# Substitutions in an antibody Fv against a Bacillus restriction endonuclease

The target is a restriction endonuclease from Bacillus, possibly a single domain of the protein.

Target sequence: MNGRQFEEFLSCLYEFFGYKTEVTKGSGDFGADLILKDNNETIIVQAKRYSNKVSLQAVQEIVAAKKYYNANHAWVVTNNYFTAPARKLADANDVLLVDRDLLIKLSAQMNRQNNQQPTNLEQSSY

Starting Fv: VH: QVQLVQSGAEVKKPGASVKVSCKASGYTLSSKLIHWVRQAPGQGLEWMGEINTEEGETNYNEKFKSRVTMTRDTSTSTVYMELSSLRSEDTAVYYCARGGVFYVFTLWGQGTTVTVSS VL: DIQMTQSPSSLSASVGDRVTITCRASQGNKYFMAWYQQKPGKAPKLLIYSNKFLQTGVPSRFSGSGSGTDFTFTISSLQPEDIATYYCQQSLDDPITFGQGTKLEIK

This is the structural model for those sequences.
């Protein structure tokens, strides 16, 4: 799944749970890839589809983006895991890190109602 | 401004059924999941189940599965919860709620009081 | 079913006090704990999602922590408007379950 496909998948997931989503113009938007809106709140999301753990740089970028967009929440989402320095920086800046395990759980919540078998996406072990 | 507006209070006899409505207004319903949670007087919260408003599929708490039916009318952005074979212990306030990410309840209806008495 | 044991069942504290409420889950829960405030005659209001993240519009004196089976909800400096009943909730597994509630009163 390429980075654009990954972002589109996340957009569909969040729309299922009631957020309106806007896919931004790539990473040039101050490090935010998606803008999620729900009435009185804005969530900015940076999505990282990597073969390696996500470093603290992603957290640095989303912290800056949170300020730029005056967002209420900042999330970094990956199909992988975060380094320990990334987790520490995120905790210090109230950034939600969605790793592979949490992403699988959120996808399973979407599929719970459809009585469908888990998809054959990466780790369809919901 | 998004709201979940529920039907008014009901008084029922044991053995009867009650059907409570929950209408989304002020927003095109984008969340697919509406949940029902009840609260008996002076008691805590009890999840009854959920309905996918787009597909109509339901997932009930086993405690209520034999007596509860949830339905929706997409043309009116309304969901319904019907509870049959009412008993006195079914006396409660019944809430509908919009499910969010992490299955938390970010928006609640005002509640519908159902009283079951002989 | 995942059992949620909330304590204390009631609590009386003074304005300005630090208030702590605990919730113990019968299974470990890494991501799917929430805390709600309910005032008399009103629907519950979400305060904390995913164990520790503050919902939009919620004052910063509220916080949550925990990632195993033991979860803590804290009000750092109690205000008069915080009189309410507080509930923890797990959404890790069906059925969704709540703690029994903690009724908070001002001395």
């Amino acid at each position: 799944m390429n980075g654009r496909q990954f972002e589109e998948f996340l957009s569909c997931l969040y729309e299922f749970f009631g957020y309106k989503t806007e896919v931004t113009k790539g990473s040039g938007d101050f490090g935010a890839d998606l803008i999620l809106k729900d009435n009185n709140e804005t969530i900015i999301v940076q999505a990282k589809r990597y073969s390696n753990k996500v470093s603290l740089q992603a957290v640095q970028e989303i912290v800056a983006a949170k300020k730029y967009y005056n967002a209420n929440h900042a999330w970094v989402v990956t199909n992988n895991y975060f380094t320990a320095p990334a987790r520490k920086l995120a905790d210090a800046n109230d950034v939600l890190l969605v790793d592979r395990d949490l992403l699988i759980k959120l996808s399973a919540q979407m599929n719970r109602q459809n009585n469908q078998q888990p998809t054959n996406l990466e780790q369809s072990s919901y | 401004q998004v709201q979940l507006v529920q039907s008014g209070a009901e008084v029922k006899k044991p053995g009867a059924s009650v059907k409570v409505s929950c209408k989304a207004s002020g927003y095109t319903l984008s969340s697919k999941l509406i949940h029902w949670v009840r609260q008996a007087p002076g008691q805590g919260l009890e999840w009854m189940g959920e309905i996918n408003t787009e597909e109509g599929e339901t997932n009930y708490n086993e405690k209520f599965k034999s007596r509860v039916t949830m339905t929706r009318d997409t043309s009116t952005s309304t969901v319904y919860m019907e509870l049959s074979s009412l008993r006195s212990e079914d006396t409660a306030v019944y809430y509908c709620a919009r499910g969010g990410v992490f299955y938390v309840f970010t928006l609640w209806g005002q509640g519908t009081t159902v009283t079951v008495s002989s | 079913d995942i059992q949620m044991t909330q304590s204390p069942s009631s609590l009386s504290a003074s304005v300005g006090d630090r208030v702590t409420i605990t919730c113990r889950a019968s299974q470990g829960n890494k991501y799917f704990m929430a805390w709600y405030q309910q005032k008399p005659g009103k629907a519950p209001k979400l305060l904390i999602y995913s164990n520790k993240f503050l919902q939009t519009g919620v004052p910063s004196r509220f916080s949550g922590s925990g990632s195993g089976t033991d979860f803590t909800f804290t009000i750092s400096s109690l205000q008069p408007e915080d009189i309410a009943t507080y509930y923890c909730q797990q959404s890790l597994d069906d059925p969704i379950t709540f703690g029994q509630g903690t009724k908070l009163e001002i001395k």

The site spans the helical residues Y14 to F17, neighboring strands bearing D38, E41 and L96, and a stretch of helix and loop from D101 to Q113. Each chain is numbered sequentially, without an antibody numbering scheme. Binder residues are marked VH or VL; all others belong to the target. Each mutant is made from and compared with the working design, the best so far.

All structures and binding effects here are computed and would need confirming by experiment.

## 1. VH L33→W, G99→S and V101→I

VH L33 in CDR-H1 rests against F16 and Q113. In CDR-H3, VH G99 grazes F17, while VH V101 contacts Y14, F17 and Y19. The combination is predicted to be deleterious. No reliable binding mode emerges. Every substitution adds bulk near the target's aromatic residues, so crowding is plausible.

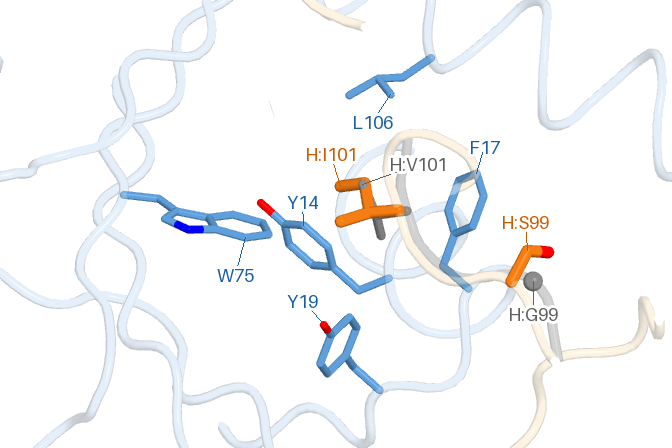
VH V101→I and G99→S near Y14, F17 and Y19, with old side chains gray, new ones orange and target residues blue. Here and below, any dashes link polar atoms that lie close in one sampled model; the text follows the consensus of the predictions, so the two can differ.

## 2. VH Y27→S, VH G99→L and VL Q55→N

VH Y27 in CDR-H1 lies against K20, VH G99 skims F17, and VL Q55 in CDR-L2 just reaches E41. Predicted affinity is lower. The model cannot place the mutant with confidence, leaving open whether the lost ring, the replaced glycine or the shorter amide matters.

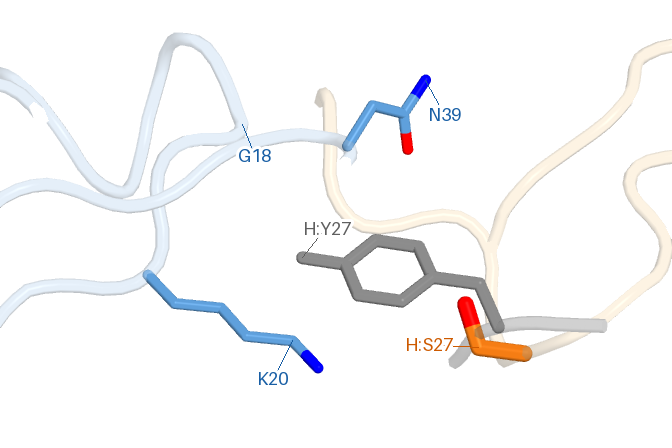
VH Y27→S beside G18, K20 and N39.

## 3. VH E57→N, G100→S and Y103→L

VH E57 in CDR-H2 contacts Q113. In CDR-H3, VH G100 brushes F17, and VH Y103 meets F17 and Q109, hydrogen bonding to the latter's backbone. These substitutions are expected to enhance affinity greatly, and the mutant becomes the working design.

VH N57 reaches Q113 and N114, VH S100 grazes F17 and Y19, and VH L103 keeps only Q109. VH S30 loses its bond to G18. The contacts do not explain so large a gain, though the smaller leucine may let the loop seat better.

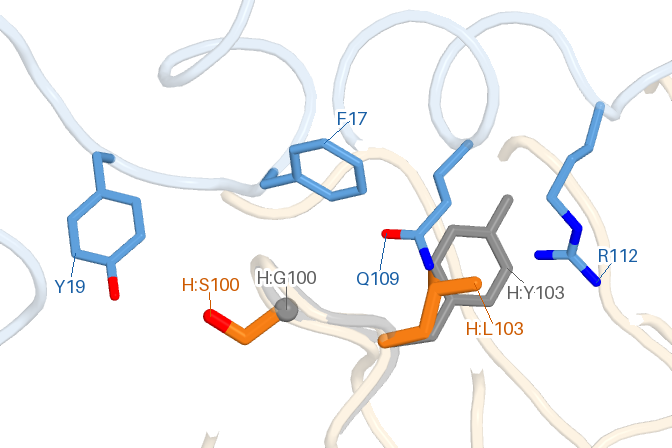
VH Y103→L and G100→S with F17, Y19, Q109 and R112.

## 4. VH L33→R, R98→Y and S100→Y

VH L33 touches F16, VH R98 in CDR-H3 forms a salt bridge with D38, and VH S100 lightly meets F17 and Y19. The set is predicted to be neutral and is not adopted.

VH R33 contacts F16 and Q113 but nears the positive R112. VH Y98 trades the salt bridge for a hydrogen bond to the G18 backbone, and VH Y100 leans on Y19. New contacts may offset poorer electrostatics.

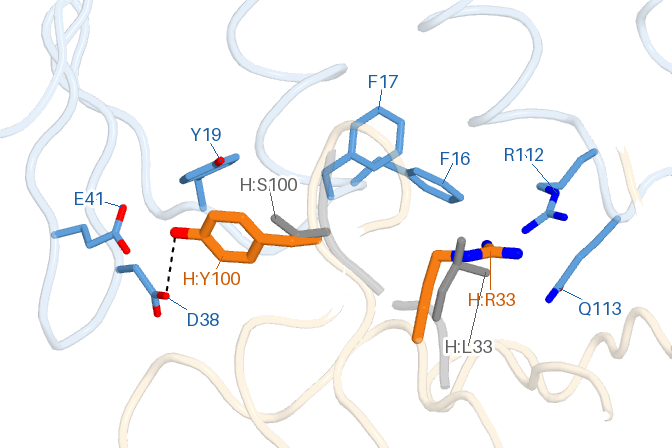
VH S100→Y and L33→R with F16, Y19, D38, R112 and Q113.

## 5. VH N59→W, VH G99→K and VL Y49→F

VH N59 in CDR-H2 grazes R112, as VH G99 does F17. The framework residue VL Y49 contacts and hydrogen bonds to H73. The result is computed to be unfavorable.

The Fv shifts. VH W59 lies against R112, and VH K99 bonds to Q109 but brings positive charge near R112. VL F49, lacking the hydroxyl, loses H73 and only skims L96. Repulsion and the missing bond could both contribute.

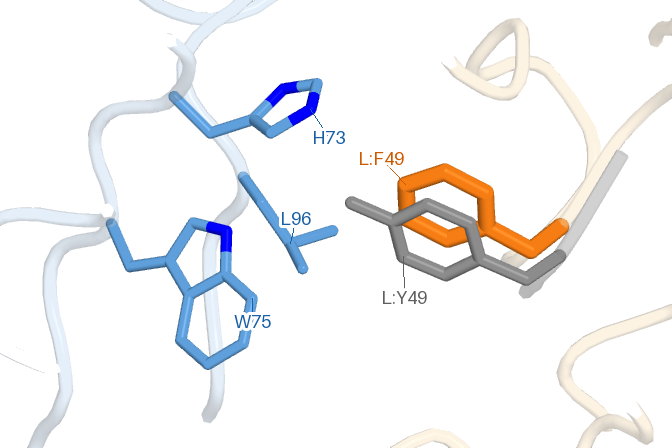
VL Y49→F near H73, W75 and L96.

## 6. VH T58→N, VL F53→Y and VL T56→D

VH T58 in CDR-H2 has no persistent contact. In CDR-L2, VL F53 covers D94, V95 and L96, and VL T56 hydrogen bonds to E41 and H73. Predicted affinity is much lower.

VH N58 grazes Q113, VL Y53 retains only L96, and VL Y49 loses its bond to H73. VL D56 puts a carboxylate beside E41 in place of a hydrogen bond donor, a likely source of repulsion.

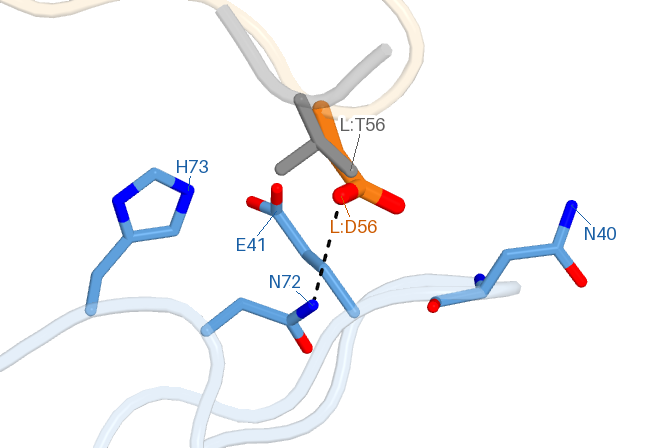
VL T56→D next to E41 and H73.

## 7. VH L33→F, G99→L and V101→I

VH L33 contacts F16, VH G99 brushes F17, and VH V101 sits among F17, Y19, W75 and L106. This mutant is predicted to be severely damaging, and no dependable complex is modelled. As in mutant 1, enlarging all three residues may overfill the space, even with hydrophobic side chains.

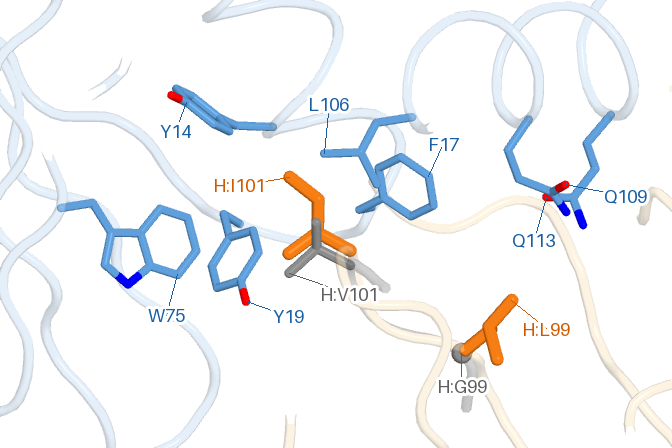
VH V101→I and G99→L with F17, Y19, W75 and L106.

## 8. VH K32→A, VH F102→P and VL Y31→S

VH K32 in CDR-H1 now has no stable contact. VH F102 in CDR-H3 lies across W75, L96, L102 and L106, and VL Y31 in CDR-L1 touches L102 and hydrogen bonds to D99. The substitutions are expected to reduce affinity sharply. The binding mode becomes uncertain, perhaps because both rings covering L102 disappear together.

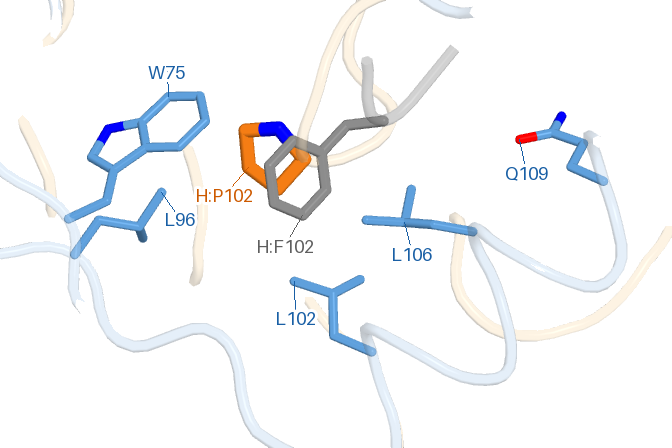
VH F102→P with W75, L96, L102 and L106.

## 9. VL L92→F

VL L92 in CDR-L3 rests on K105. Phenylalanine here is predicted to be deleterious.

It keeps that contact and bonds to K105 through its own backbone, but the Fv moves. VH F102 loses L106, VL Y31 loses L102, and VL S91 loses its bond to Q109. Despite new VH contacts with K20 and Y14, accommodating the ring appears to cost more than it returns.

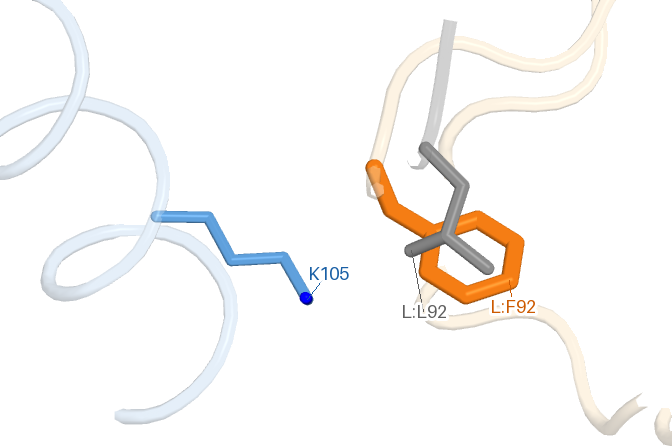
VL L92→F beside K105.

## 10. VH S30→N, K32→Q and L103→W

In CDR-H1, VH S30 skims E15 and VH K32 lacks a lasting contact; VH L103 lies against Q109. The combination is computed to be strongly unfavorable. No trustworthy placement results. Tryptophan may be too large at VH 103, which would fit mutant 3, but neither mutant isolates that position.

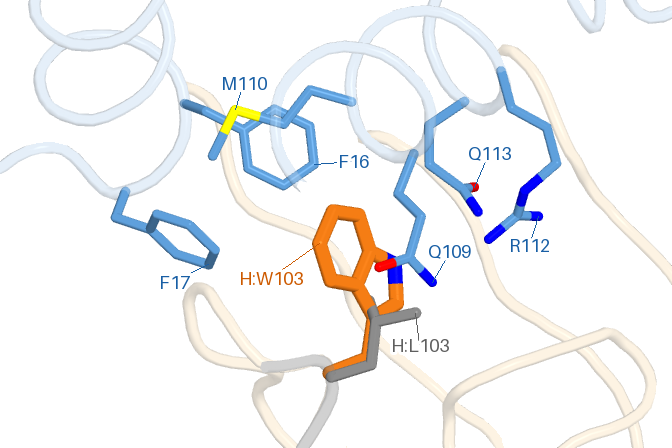
VH L103→W near F16, F17, Q109 and M110.

## 11. VH S100→R

VH S100 makes only glancing contact with F17 and Y19. Arginine is predicted to be beneficial and enters the working design.

VH R100 hydrogen bonds to the F17 backbone, contacts G18 and forms a salt bridge with D38. Its length and positive charge probably let it reach polar partners that serine cannot.

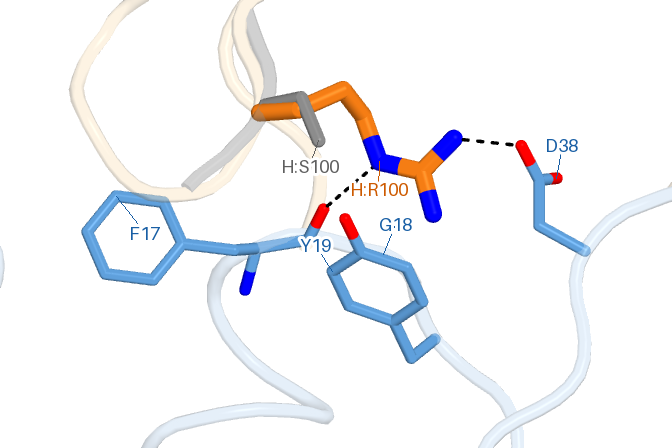
VH S100→R with F17, G18, Y19 and D38.

## 12. VH V101→P, VH F102→P and VL F32→Y

VH V101 contacts F17, Y19, W75 and L106, and VH F102 covers W75, L96, L102 and L106. VL F32 in CDR-L1 meets L102, K105, L106 and Q109. Predicted affinity is higher, and all three are carried forward.

The Fv repositions. VH P101 nestles among Y14, F17, Y19 and L106, VH P102 only grazes L96 and L102, and VH R98 loses its salt bridge to D38. VL Y32 keeps L102 and hydrogen bonds to D99 and the L97 and D99 backbones. The new hydroxyl and a stiffer CDR-H3 may both help. Since mutant 8 also carries VH P102, context evidently matters.

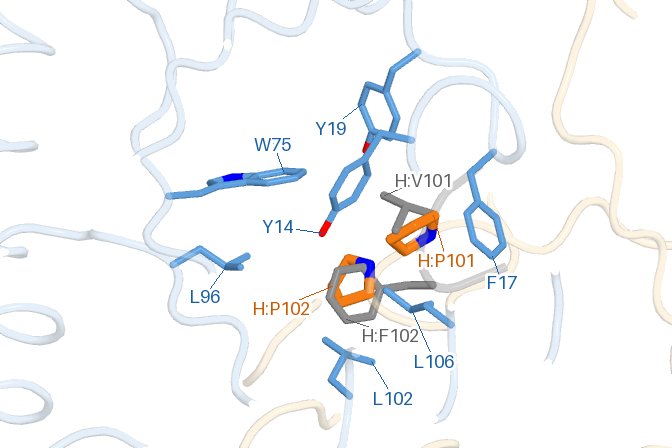
VH V101→P and F102→P with Y14, F17, Y19, L96, L102 and L106.

## 13. VH N52→Y

VH N52 in CDR-H2 touches F16 and hydrogen bonds to the M110 backbone. The substitution is expected to reduce affinity.

VH Y52 contacts F16, Q109, R112 and Q113 and bonds to the Q109 backbone instead. However, VH K32 loses its backbone bond to F16, and VH L33 loses F16 too. The ring seems to displace CDR-H1.

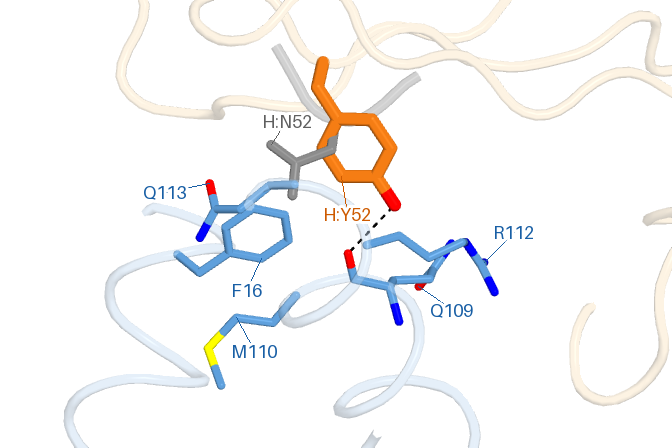
VH N52→Y with F16, Q109, M110, R112 and Q113.

## 14. VH E54→L, VH R100→N and VL L92→V

VH E54 in CDR-H2 brushes F16. VH R100 contacts F17 and Y19 and pairs with D38, while VL L92 lies on D101 and L102. The set is predicted to be tolerated, without a gain, so the working design stands.

VH L54 has no steady partner, VH N100 only grazes F17, and VL V92 keeps the leucine's contacts. The salt bridge may matter less in this pose, or the other substitutions may compensate.

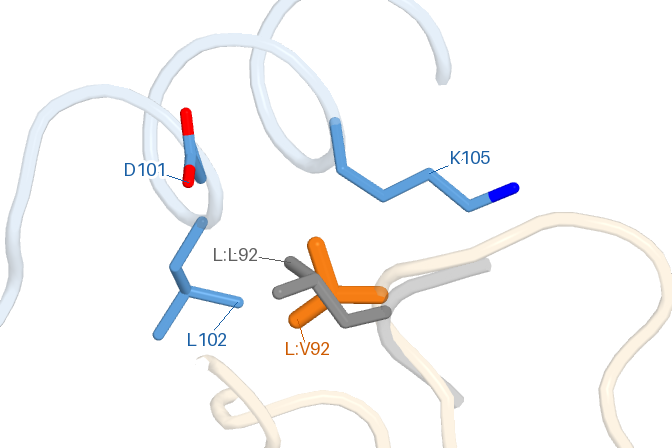
VL L92→V near D101, L102 and K105.

## 15. VH S31→K, K32→G and N57→S

In CDR-H1, VH S31 touches F17, and VH K32 contacts F16 and shares a backbone hydrogen bond with it. VH N57 rests on R112. The mutant is predicted to be advantageous and becomes the working design.

VH K31 lies against F16, VH G32 preserves the backbone bond, and VH S57 stays on R112. VH E55 gains bonds to the R112 and Q113 backbones. Smaller residues at VH 32 and 57 may let both loops settle closer.

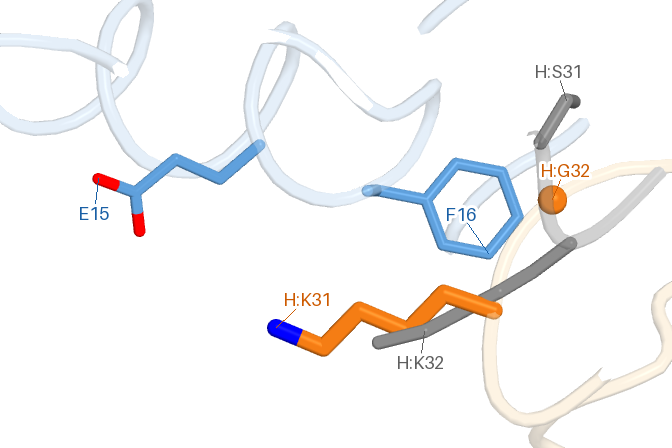
VH S31→K and K32→G near E15 and F16, with the old binder overlaid on the new pose.

## 16. VH N52→Y

VH N52 now bonds to the backbones of both Q109 and M110 while touching F16. In this background, tyrosine is computed to be unfavorable.

VH Y52 contacts F16, Q113 and N114 but makes neither bond, and VH E55 loses its bond to R112. A new salt bridge from VH K31 to E15 and new bonds to Q113 apparently fail to compensate. The compact amide seems to fit this helix end better.

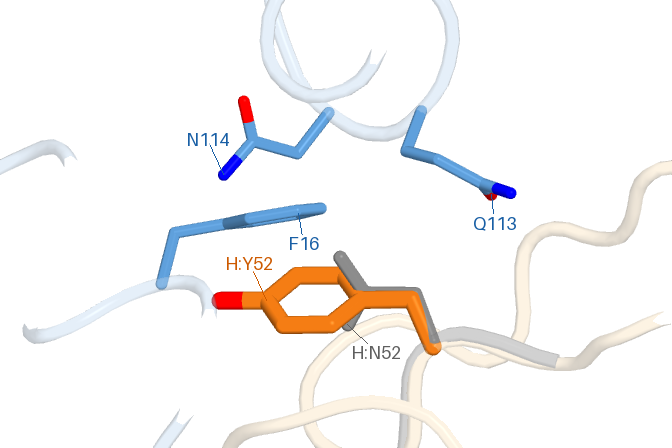
VH N52→Y with F16, Q113 and N114, with the old binder overlaid on the new pose.

## 17. VH N52→Y, VH S57→D and VL S91→G

VH N52 touches F16 and bonds to Q109 and M110, VH S57 contacts R112, and the backbone of VL S91 in CDR-L3 bonds to K105. Predicted affinity is lower.

VH Y52 retains only contact with Q109, VH D57 skims R112 without a salt bridge, and VL G91 scarcely reaches K105. VH E55 loses its bonds to the R112 and Q113 backbones. Tyrosine, unfavorable alone, is a likely contributor.

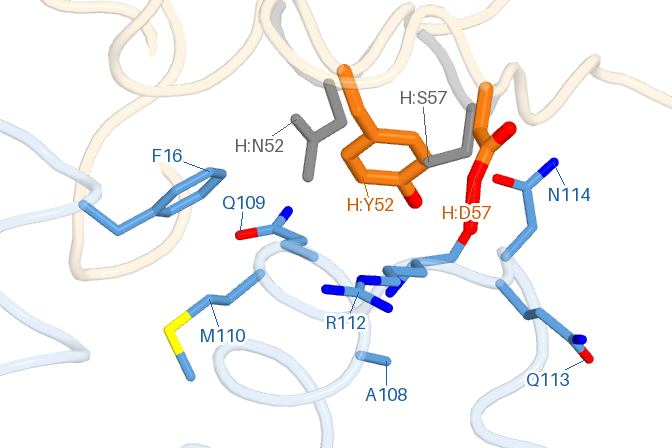
VH N52→Y and S57→D with F16, Q109, M110, R112 and Q113.

## What the predictions favor against this target

The best design is mutant 15, which also carries the substitutions of mutants 3, 11 and 12, apart from those later replaced. Its interface is modelled with confidence, and its predicted affinity is much higher than at the start.

Final Fv: VH: QVQLVQSGAEVKKPGASVKVSCKASGYTLSKGLIHWVRQAPGQGLEWMGEINTEEGSTNYNEKFKSRVTMTRDTSTSTVYMELSSLRSEDTAVYYCARGRPPLVFTLWGQGTTVTVSS VL: DIQMTQSPSSLSASVGDRVTITCRASQGNKYYMAWYQQKPGKAPKLLIYSNKFLQTGVPSRFSGSGSGTDFTFTISSLQPEDIATYYCQQSLDDPITFGQGTKLEIK

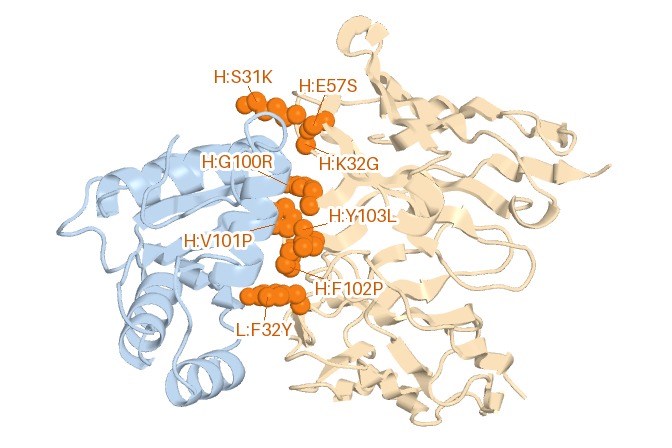
The final complex, with the target pale blue, the binder pale orange and side chains that differ from the start as orange spheres.

The predictions favor compact nonpolar side chains at the center: VH L33 on F16 and F17, VH P101 against Y14, F17 and L106, and VH L103 along L102, K105 and L106. VL Y49 and F53 supply rings over L96.

Around them, the target's backbone offers hydrogen bonds: F16 to the main chain of VH G32, Q109 and M110 to the small amide of VH N52, R112 and Q113 to VH E55, and L97 and D99 to VL Y32. Charges are complementary, with VH R100 facing D38, VL K52 facing D91 and D94, VH E50 facing R112, and VL D94 facing K105. Of these residues, only VH R100 shows a predicted gain in isolation, and it appears replaceable in the later pose.

The clearest things to avoid are tyrosine at VH 52 and phenylalanine at VL 92, each predicted to be deleterious alone. Combined substitutions also argue, less directly, against replacing VH G99, adding bulk at VH 101 or 103, and placing an acid at VL 56 beside E41.